# Mutating a minibinder against a DUF4362 protein

The target was the DUF4362 domain-containing protein from *Bacillus weihaiensis*.

Target sequence: MNENELSRGVSSDFIPSVEDIVDSHGDIRNLETFFTYLEKVSEKVPETIRVVKYTTEGAPIIHDLAYDGENHIISTIDSTRDEFGQGDISRAICKSIEKEEMVDRTDYSLSGCDVVEHDRLILVEWE

Starting binder sequence: NKMTVEEFKKLLEKEAAKFLSEESREEFKEALKEHEKLLAKAAELISKFSREEIEEIAKNFAYDLFVAIREGNPEEEIKRFIKYLKKKLKQ

The two are predicted to dock like this:
Amino acid sequence: MNENELSRGVSSDFIPSVEDIVDSHGDIRNLETFFTYLEKVSEKVPETIRVVKYTTEGAPIIHDLAYDGENHIISTIDSTRDEFGQGDISRAICKSIEKEEMVDRTDYSLSGCDVVEHDRLILVEWE
Amino acid sequence: NKMTVEEFKKLLEKEAAKFLSEESREEFKEALKEHEKLLAKAAELISKFSREEIEEIAKNFAYDLFVAIREGNPEEEIKRFIKYLKKKLKQ
């Protein structure tokens, strides 16, 4: 790997902001920010959050959720740093975030997306 | 000491039991059975790590595999894990 590739690897050295929700294999930073977002959506107040997840190899997958204040959540998944995926930016318009409560966890998923690959888990909250 | 695939599967089930309901544990167990051949390769590779490393790696992988099962991609996640183990062993 040459210096230019390391520099492009440095450009893939994405650093989450302090406000970002970061999911490190189930260890979630700023989970309270996610719950505040859900309140904004229920109150029909526009709001955007960023959820950063990591692949097994440590590449960030950046998931932005932009609620428009009405009926839509714009979901943007940036996997450009994932060498094993499509390596692109995928965008969908989704209807809702669904909550599924289990004995030991709550799953939060996007639903009603016009790109089906966006109908997926956002976060898992453990009890 | 070489870890068998059965020992590795039990380790993953133990780690998954810390966060999965009983129903989800059965789904997880069935996914392990379905992909046993790939998991045998993973078990061979992870045997080359220290005991402390194995516990940490298995904890993270059990979670990542659960997410992959939920998203319909467990085979691909196991293949990515194998590549990760190979890369880590080169370091």

All structures and effects on binding described here were inferred by computation, and none was measured.

## 1. Lys48 to Arg and Phe81 to Leu

The first design changed binder Lys48 to Arg in helix 2 and Phe81 to Leu in helix 4. The starting binder could not be placed reliably on the target, so its contacts were unknown.

The modelled interface improved greatly, and this design became the reference, the basis for further mutations. Arg48 made no stable target contact, and Leu81 only grazed target Thr56 and Glu57. These contacts did not explain the gain, and neither mutation could be credited alone.

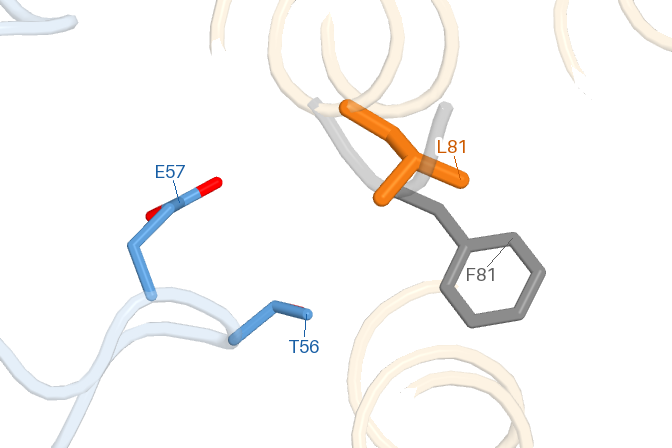
Phe81 to Leu beside target Thr56 and Glu57, with the old side chain gray, the new one orange and target residues blue. Throughout, dashed lines are the polar contacts of just the one model drawn; the text counts only contacts that most of the models share.

## 2. Tyr84 to Trp

Binder Tyr84, in helix 4, lay against target Glu57 and Phe84. With Trp in its place, predicted affinity was essentially unchanged, and the reference stood. Trp kept both contacts, suggesting that a larger aromatic ring fitted but added little.

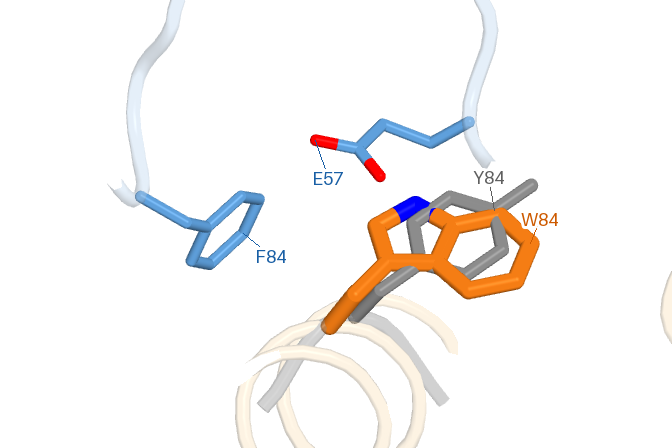
Tyr84 to Trp, with target Glu57 and Phe84.

## 3. Phe66 to Tyr

This mutation added a hydroxyl to binder Phe66, which packed from helix 3 against target Arg105 and Trp126. The modelled interface deteriorated, so Phe was kept. Tyr preserved the packing and hydrogen-bonded to Arg105, but binder Arg70 lost contact with target Leu121. Accommodating the hydroxyl may have cost more in nearby packing than the bond returned.

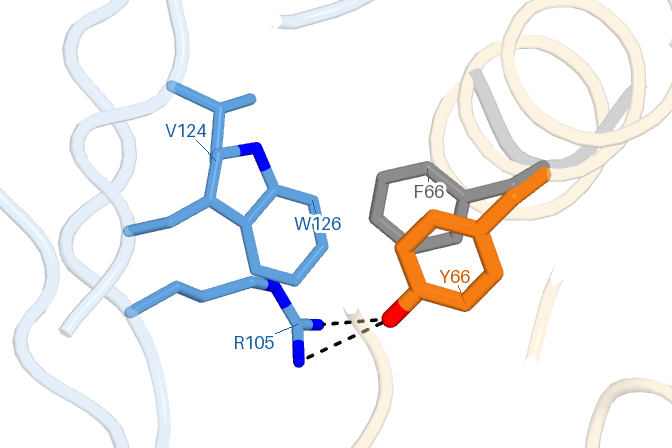
Phe66 to Tyr among target Arg105, Val124 and Trp126.

## 4. Glu71 to Lys and Lys87 to Arg

Binder Glu71, in helix 3, touched target Leu121 and hydrogen-bonded to its backbone. Binder Lys87, in helix 4, formed a salt bridge with target Glu83 and rested on target Phe84. They were mutated together, to Lys and Arg respectively.

By the model, the design was far less likely to bind, and it was dropped. No reliable binding arrangement remained. The charge reversal or the bulkier Arg headgroup could have been responsible, but their effects could not be separated.

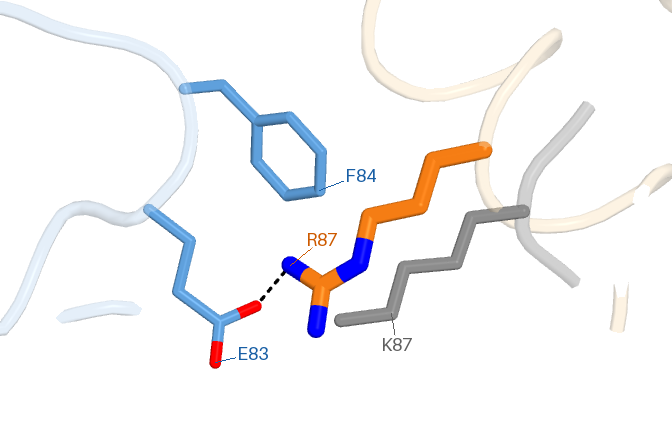
Lys87 to Arg, with target Glu83 and Phe84.

## 5. Tyr84 to Leu

Aliphatic Leu replaced the ring of binder Tyr84, which contacted target Glu57 and Phe84. Predicted affinity decreased, and Tyr stayed. Leu still touched both partners, and binder Asn60 even gained a hydrogen bond to the backbone of target Thr56. Since Trp had been tolerated, the site probably preferred a broad aromatic face.

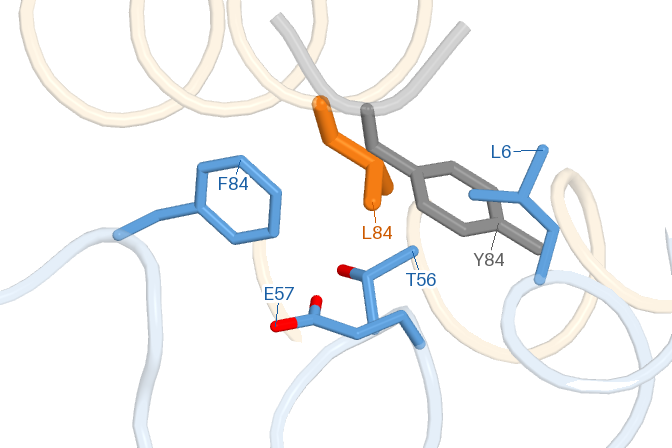
Tyr84 to Leu near target Leu6, Thr56, Glu57 and Phe84.

## 6. Arg80 to Phe

From helix 4, binder Arg80 formed salt bridges with target Glu57 and Asp82, lay against target Phe84 and hydrogen-bonded to that residue's backbone. On mutation to Phe, the modelled interface deteriorated sharply, and the design was set aside.

The ring only brushed Glu57 and Phe84, while binder Tyr63 lost its hydrogen bond to target Trp126. A side chain without charge or hydrogen-bond donors was apparently a poor partner for these acidic loops.

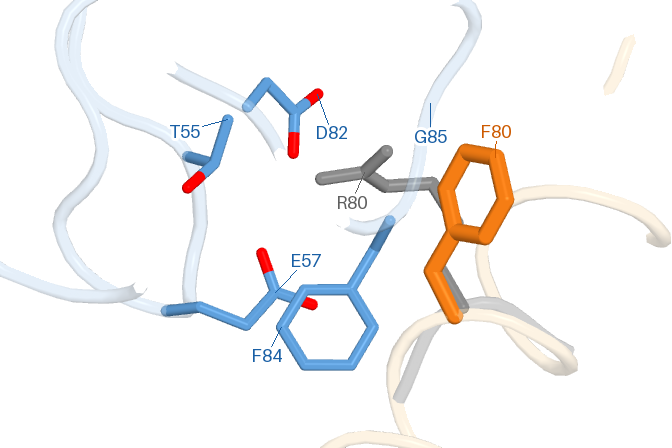
Arg80 to Phe among target Thr55, Glu57, Asp82, Phe84 and Gly85.

## 7. Glu22 to Lys

Binder Glu22, in helix 2, had no persistent contact with the target. Reversing its charge with Lys left predicted affinity about the same, and the mutation was not adopted. Lys found no partner either, consistent with a position outside the interface.

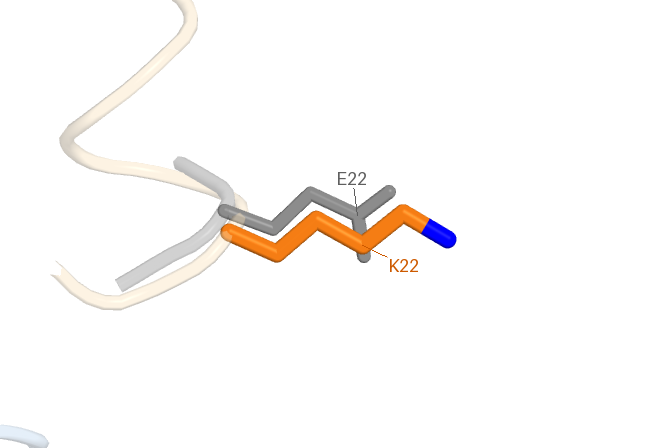
Glu22 to Lys, with no target residue near enough to show.

## 8. Glu76 to Asn

Neutral Asn replaced binder Glu76, a helix 4 residue without lasting target contacts. Predicted affinity increased, making this design the reference. Asn76 did not engage the target, but binder Glu71 gained packing against target Arg120. The benefit was presumably indirect, perhaps through a small shift of the helices or weaker repulsion from the acidic target.

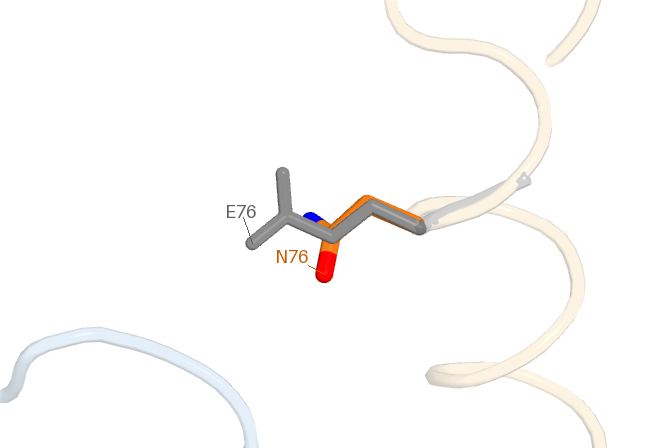
Glu76 to Asn, with no target residue within drawing range.

## 9. Tyr84 to His

Binder Tyr84, still against target Glu57 and Phe84, was next mutated to His. The model made this design much less likely to bind, and Tyr was retained. His touched the same residues, so the contacts alone did not explain the loss. Considered alongside Trp and Leu, its smaller, more polar ring suggested a need for a side chain both large and aromatic.

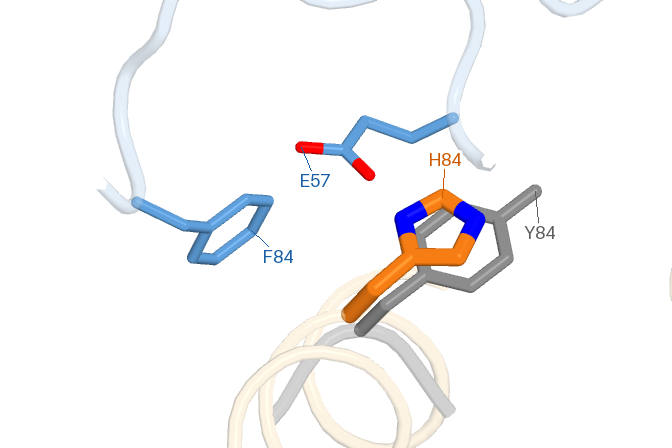
Tyr84 to His beside target Glu57 and Phe84.

## 10. Leu20 to Glu

Leu20, in a binder loop, rested on target Trp126. Mutation to Glu brought a large decrease in predicted affinity and was rejected. Glu still reached Trp126, but placing a carboxylate against the largely nonpolar indole probably meant shedding water with little compensation.

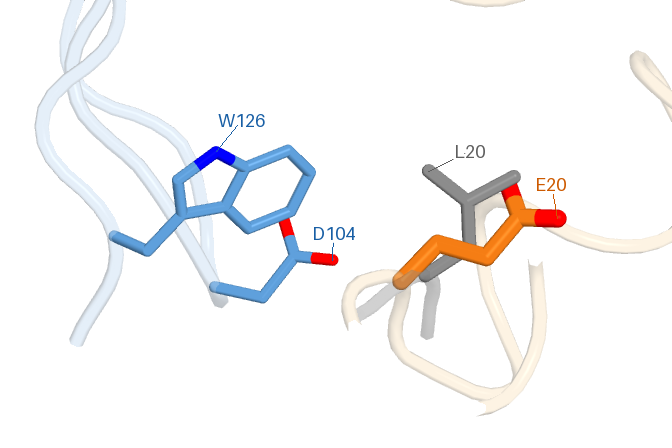
Leu20 to Glu, with target Asp104 and Trp126.

## 11. Glu52 to Arg and Phe66 to Tyr

This design combined two mutations in binder helix 3: Glu52 to Arg, at a position with no stable target contact, and Phe66 to Tyr, against target Arg105 and Trp126. The modelled interface deteriorated greatly, and neither was carried forward.

Arg52 found no target partner. Tyr66 again kept its packing and hydrogen-bonded to Arg105, while binder Arg70 again lost target Leu121. The drop was larger than with Tyr66 alone, but the reference had also changed, so Arg52 could not be firmly blamed.

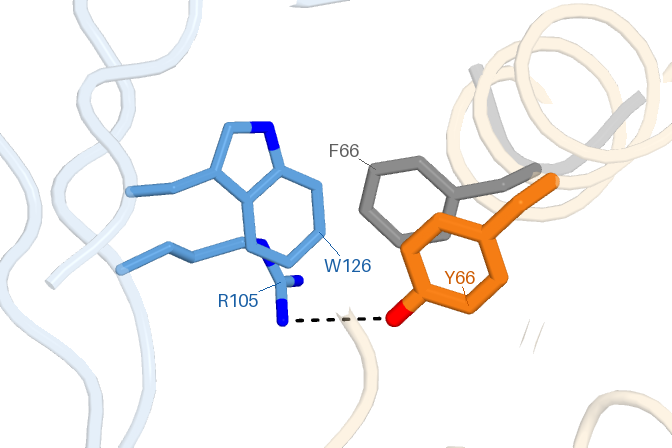
Phe66 to Tyr beside target Arg105 and Trp126.

## 12. Glu77 to Phe

Binder Glu77, in helix 4, made only glancing contact with target Thr56. With Phe there, predicted affinity decreased steeply, and the reference was kept. Phe made no consistent target contact. So small a change in contacts did not account for the result, although an unpartnered hydrophobic ring may have disturbed the binder itself.

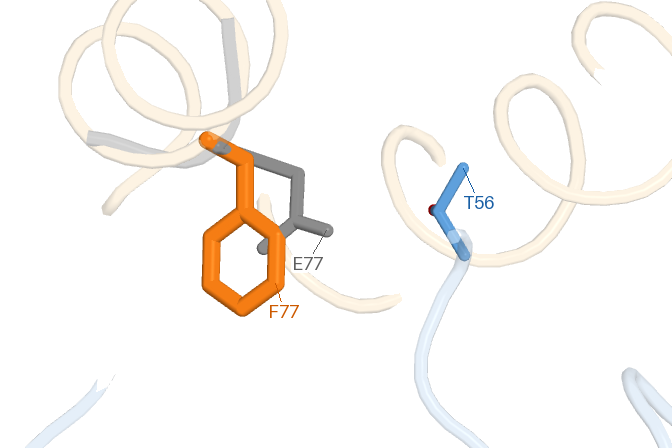
Glu77 to Phe near target Thr56.

## 13. Phe19 to Gln

Polar Gln replaced binder Phe19, which lay against target Trp126 from helix 1. Binding became far less likely by the model, and the design was discarded. Gln remained in contact, but its amide was probably a poor substitute for ring-against-ring packing. As at binder position 20, merely reaching Trp126 seemed insufficient.

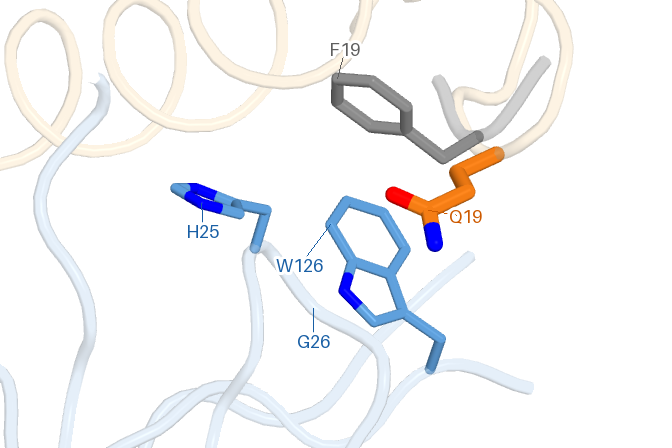
Phe19 to Gln among target His25, Gly26 and Trp126.

## 14. Arg80 to Ile

Binder Arg80, which bridged target Glu57 and Asp82 and engaged target Phe84, was mutated to Ile. Predicted affinity decreased greatly, so Arg stayed. Ile packed against Phe84 but lost the salt bridges and backbone hydrogen bond, and binder Glu71 lost contact with target Arg120. Both hydrophobic replacements thus pointed to the importance of Arg's polar interactions.

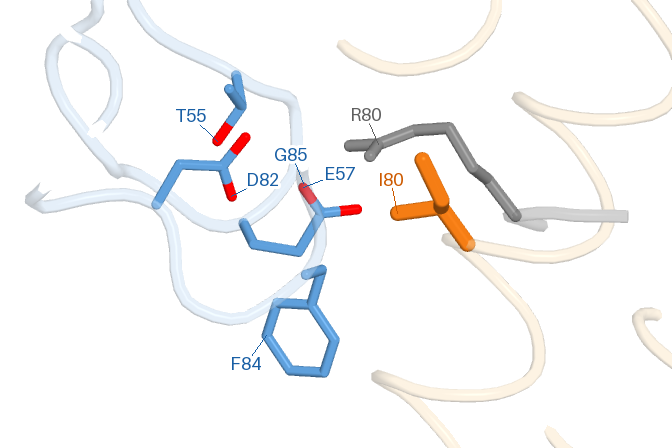
Arg80 to Ile, with target Thr55, Glu57, Asp82, Phe84 and Gly85.

## 15. Asp64 to Glu

Binder Asp64, in helix 3, hydrogen-bonded to target His25 and Thr56, including the Thr56 backbone. Mutation to Glu lengthened it by one methylene. The modelled interface improved, and this design became the reference.

Glu gave up the bonds to Thr56, but kept the one to His25 and now packed against that residue too. The extra reach may have allowed a better fit to His25, outweighing the lost bonds.

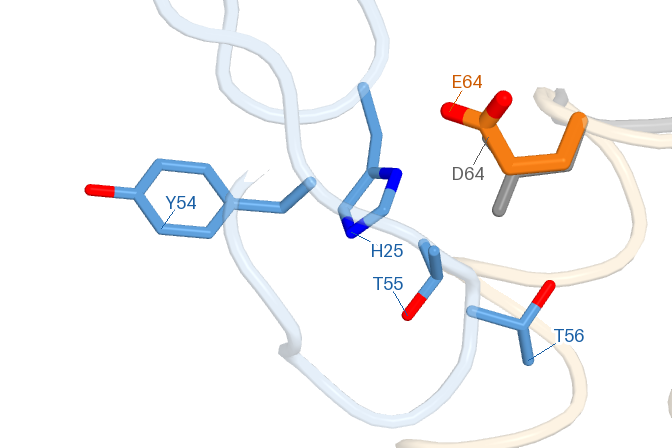
Asp64 to Glu among target His25, Tyr54, Thr55 and Thr56.

## 16. Asn60 to Gln

A similar extension changed binder Asn60 to Gln in helix 3. Asn had touched target His25 and Thr56 and hydrogen-bonded to the Thr56 backbone. By the model, the design was less likely to bind, and Asn was retained. Gln kept only the His25 packing, suggesting that its longer side chain carried the amide out of register with Thr56.

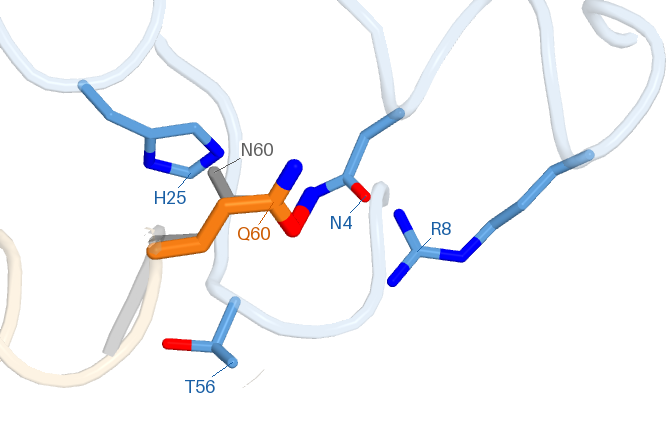
Asn60 to Gln near target Asn4, Arg8, His25 and Thr56.

## 17. Glu71 to Arg

Binder Glu71 packed against target Arg120 and Leu121 and hydrogen-bonded to the Leu121 backbone. When it became Arg, predicted affinity decreased, and the reference stood.

Arg kept the backbone bond and Arg120 contact but lost the Leu121 packing, and it brought positive charge close to target Lys53 and Arg120. These costs probably outweighed a new hydrogen bond between binder Ser24 and target Arg105. Repulsion would also fit the earlier design containing Lys71, although that mutation was never isolated.

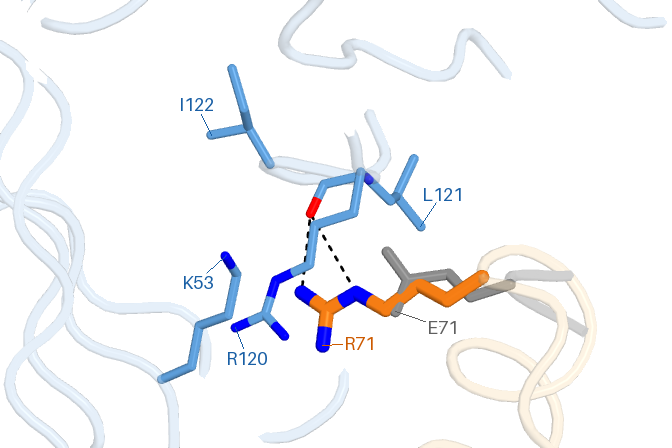
Glu71 to Arg among target Lys53, Arg120, Leu121 and Ile122.

## What the predictions favored

The best was design 15, carrying Lys48 to Arg, Asp64 to Glu, Glu76 to Asn and Phe81 to Leu. Its interface was predicted with confidence, and by the model it was far more likely to bind than the starting binder.

Final binder sequence: NKMTVEEFKKLLEKEAAKFLSEESREEFKEALKEHEKLLAKAAELISRFSREEIEEIAKNFAYELFVAIREGNPENEIKRLIKYLKKKLKQ

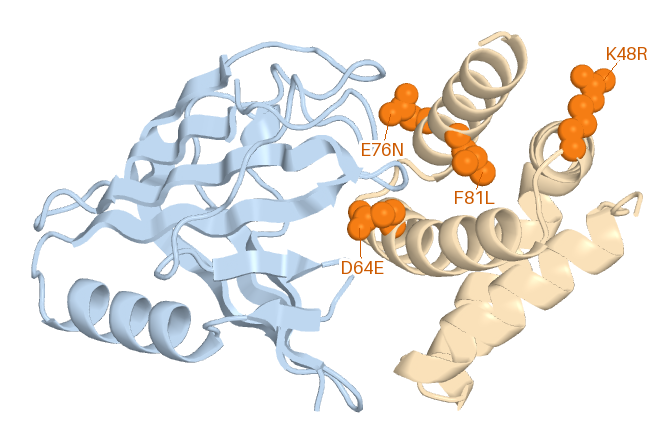
The final complex, with the target pale blue, the binder pale orange and side chains that differ from the start as orange spheres.

Around target Trp126, the predictions favored hydrophobic side chains: binder Phe19, Leu20 and Phe66 each outperformed a more polar replacement. At the target loops bearing Glu57, Asp82 and Phe84, they favored binder Arg80 for salt bridges and a backbone hydrogen bond, with a large aromatic, Tyr or Trp, at binder position 84. Near target His25 and Thr56, length mattered, with the shorter Asn preferred at binder position 60 and the longer Glu at 64. Beside target Arg120 and Leu121, binder position 71 fared better as Glu than as Arg.

Other modelled contacts were not tested individually. Binder Ser21 and Ser24 hydrogen-bonded to target Asp104, and binder Tyr63 to target Trp126. Salt bridges joined binder Arg70 to target Glu100 and Asp107, and binder Lys87 to target Glu83.

Away from close contacts, the predictions favored Asn76 and the pairing of Arg48 with Leu81 in the binder, for uncertain reasons. They argued against added polarity at binder positions 19, 20 and 66, hydrophobic replacements at 80, smaller side chains at 84, positive charge at 71 and Phe at 77.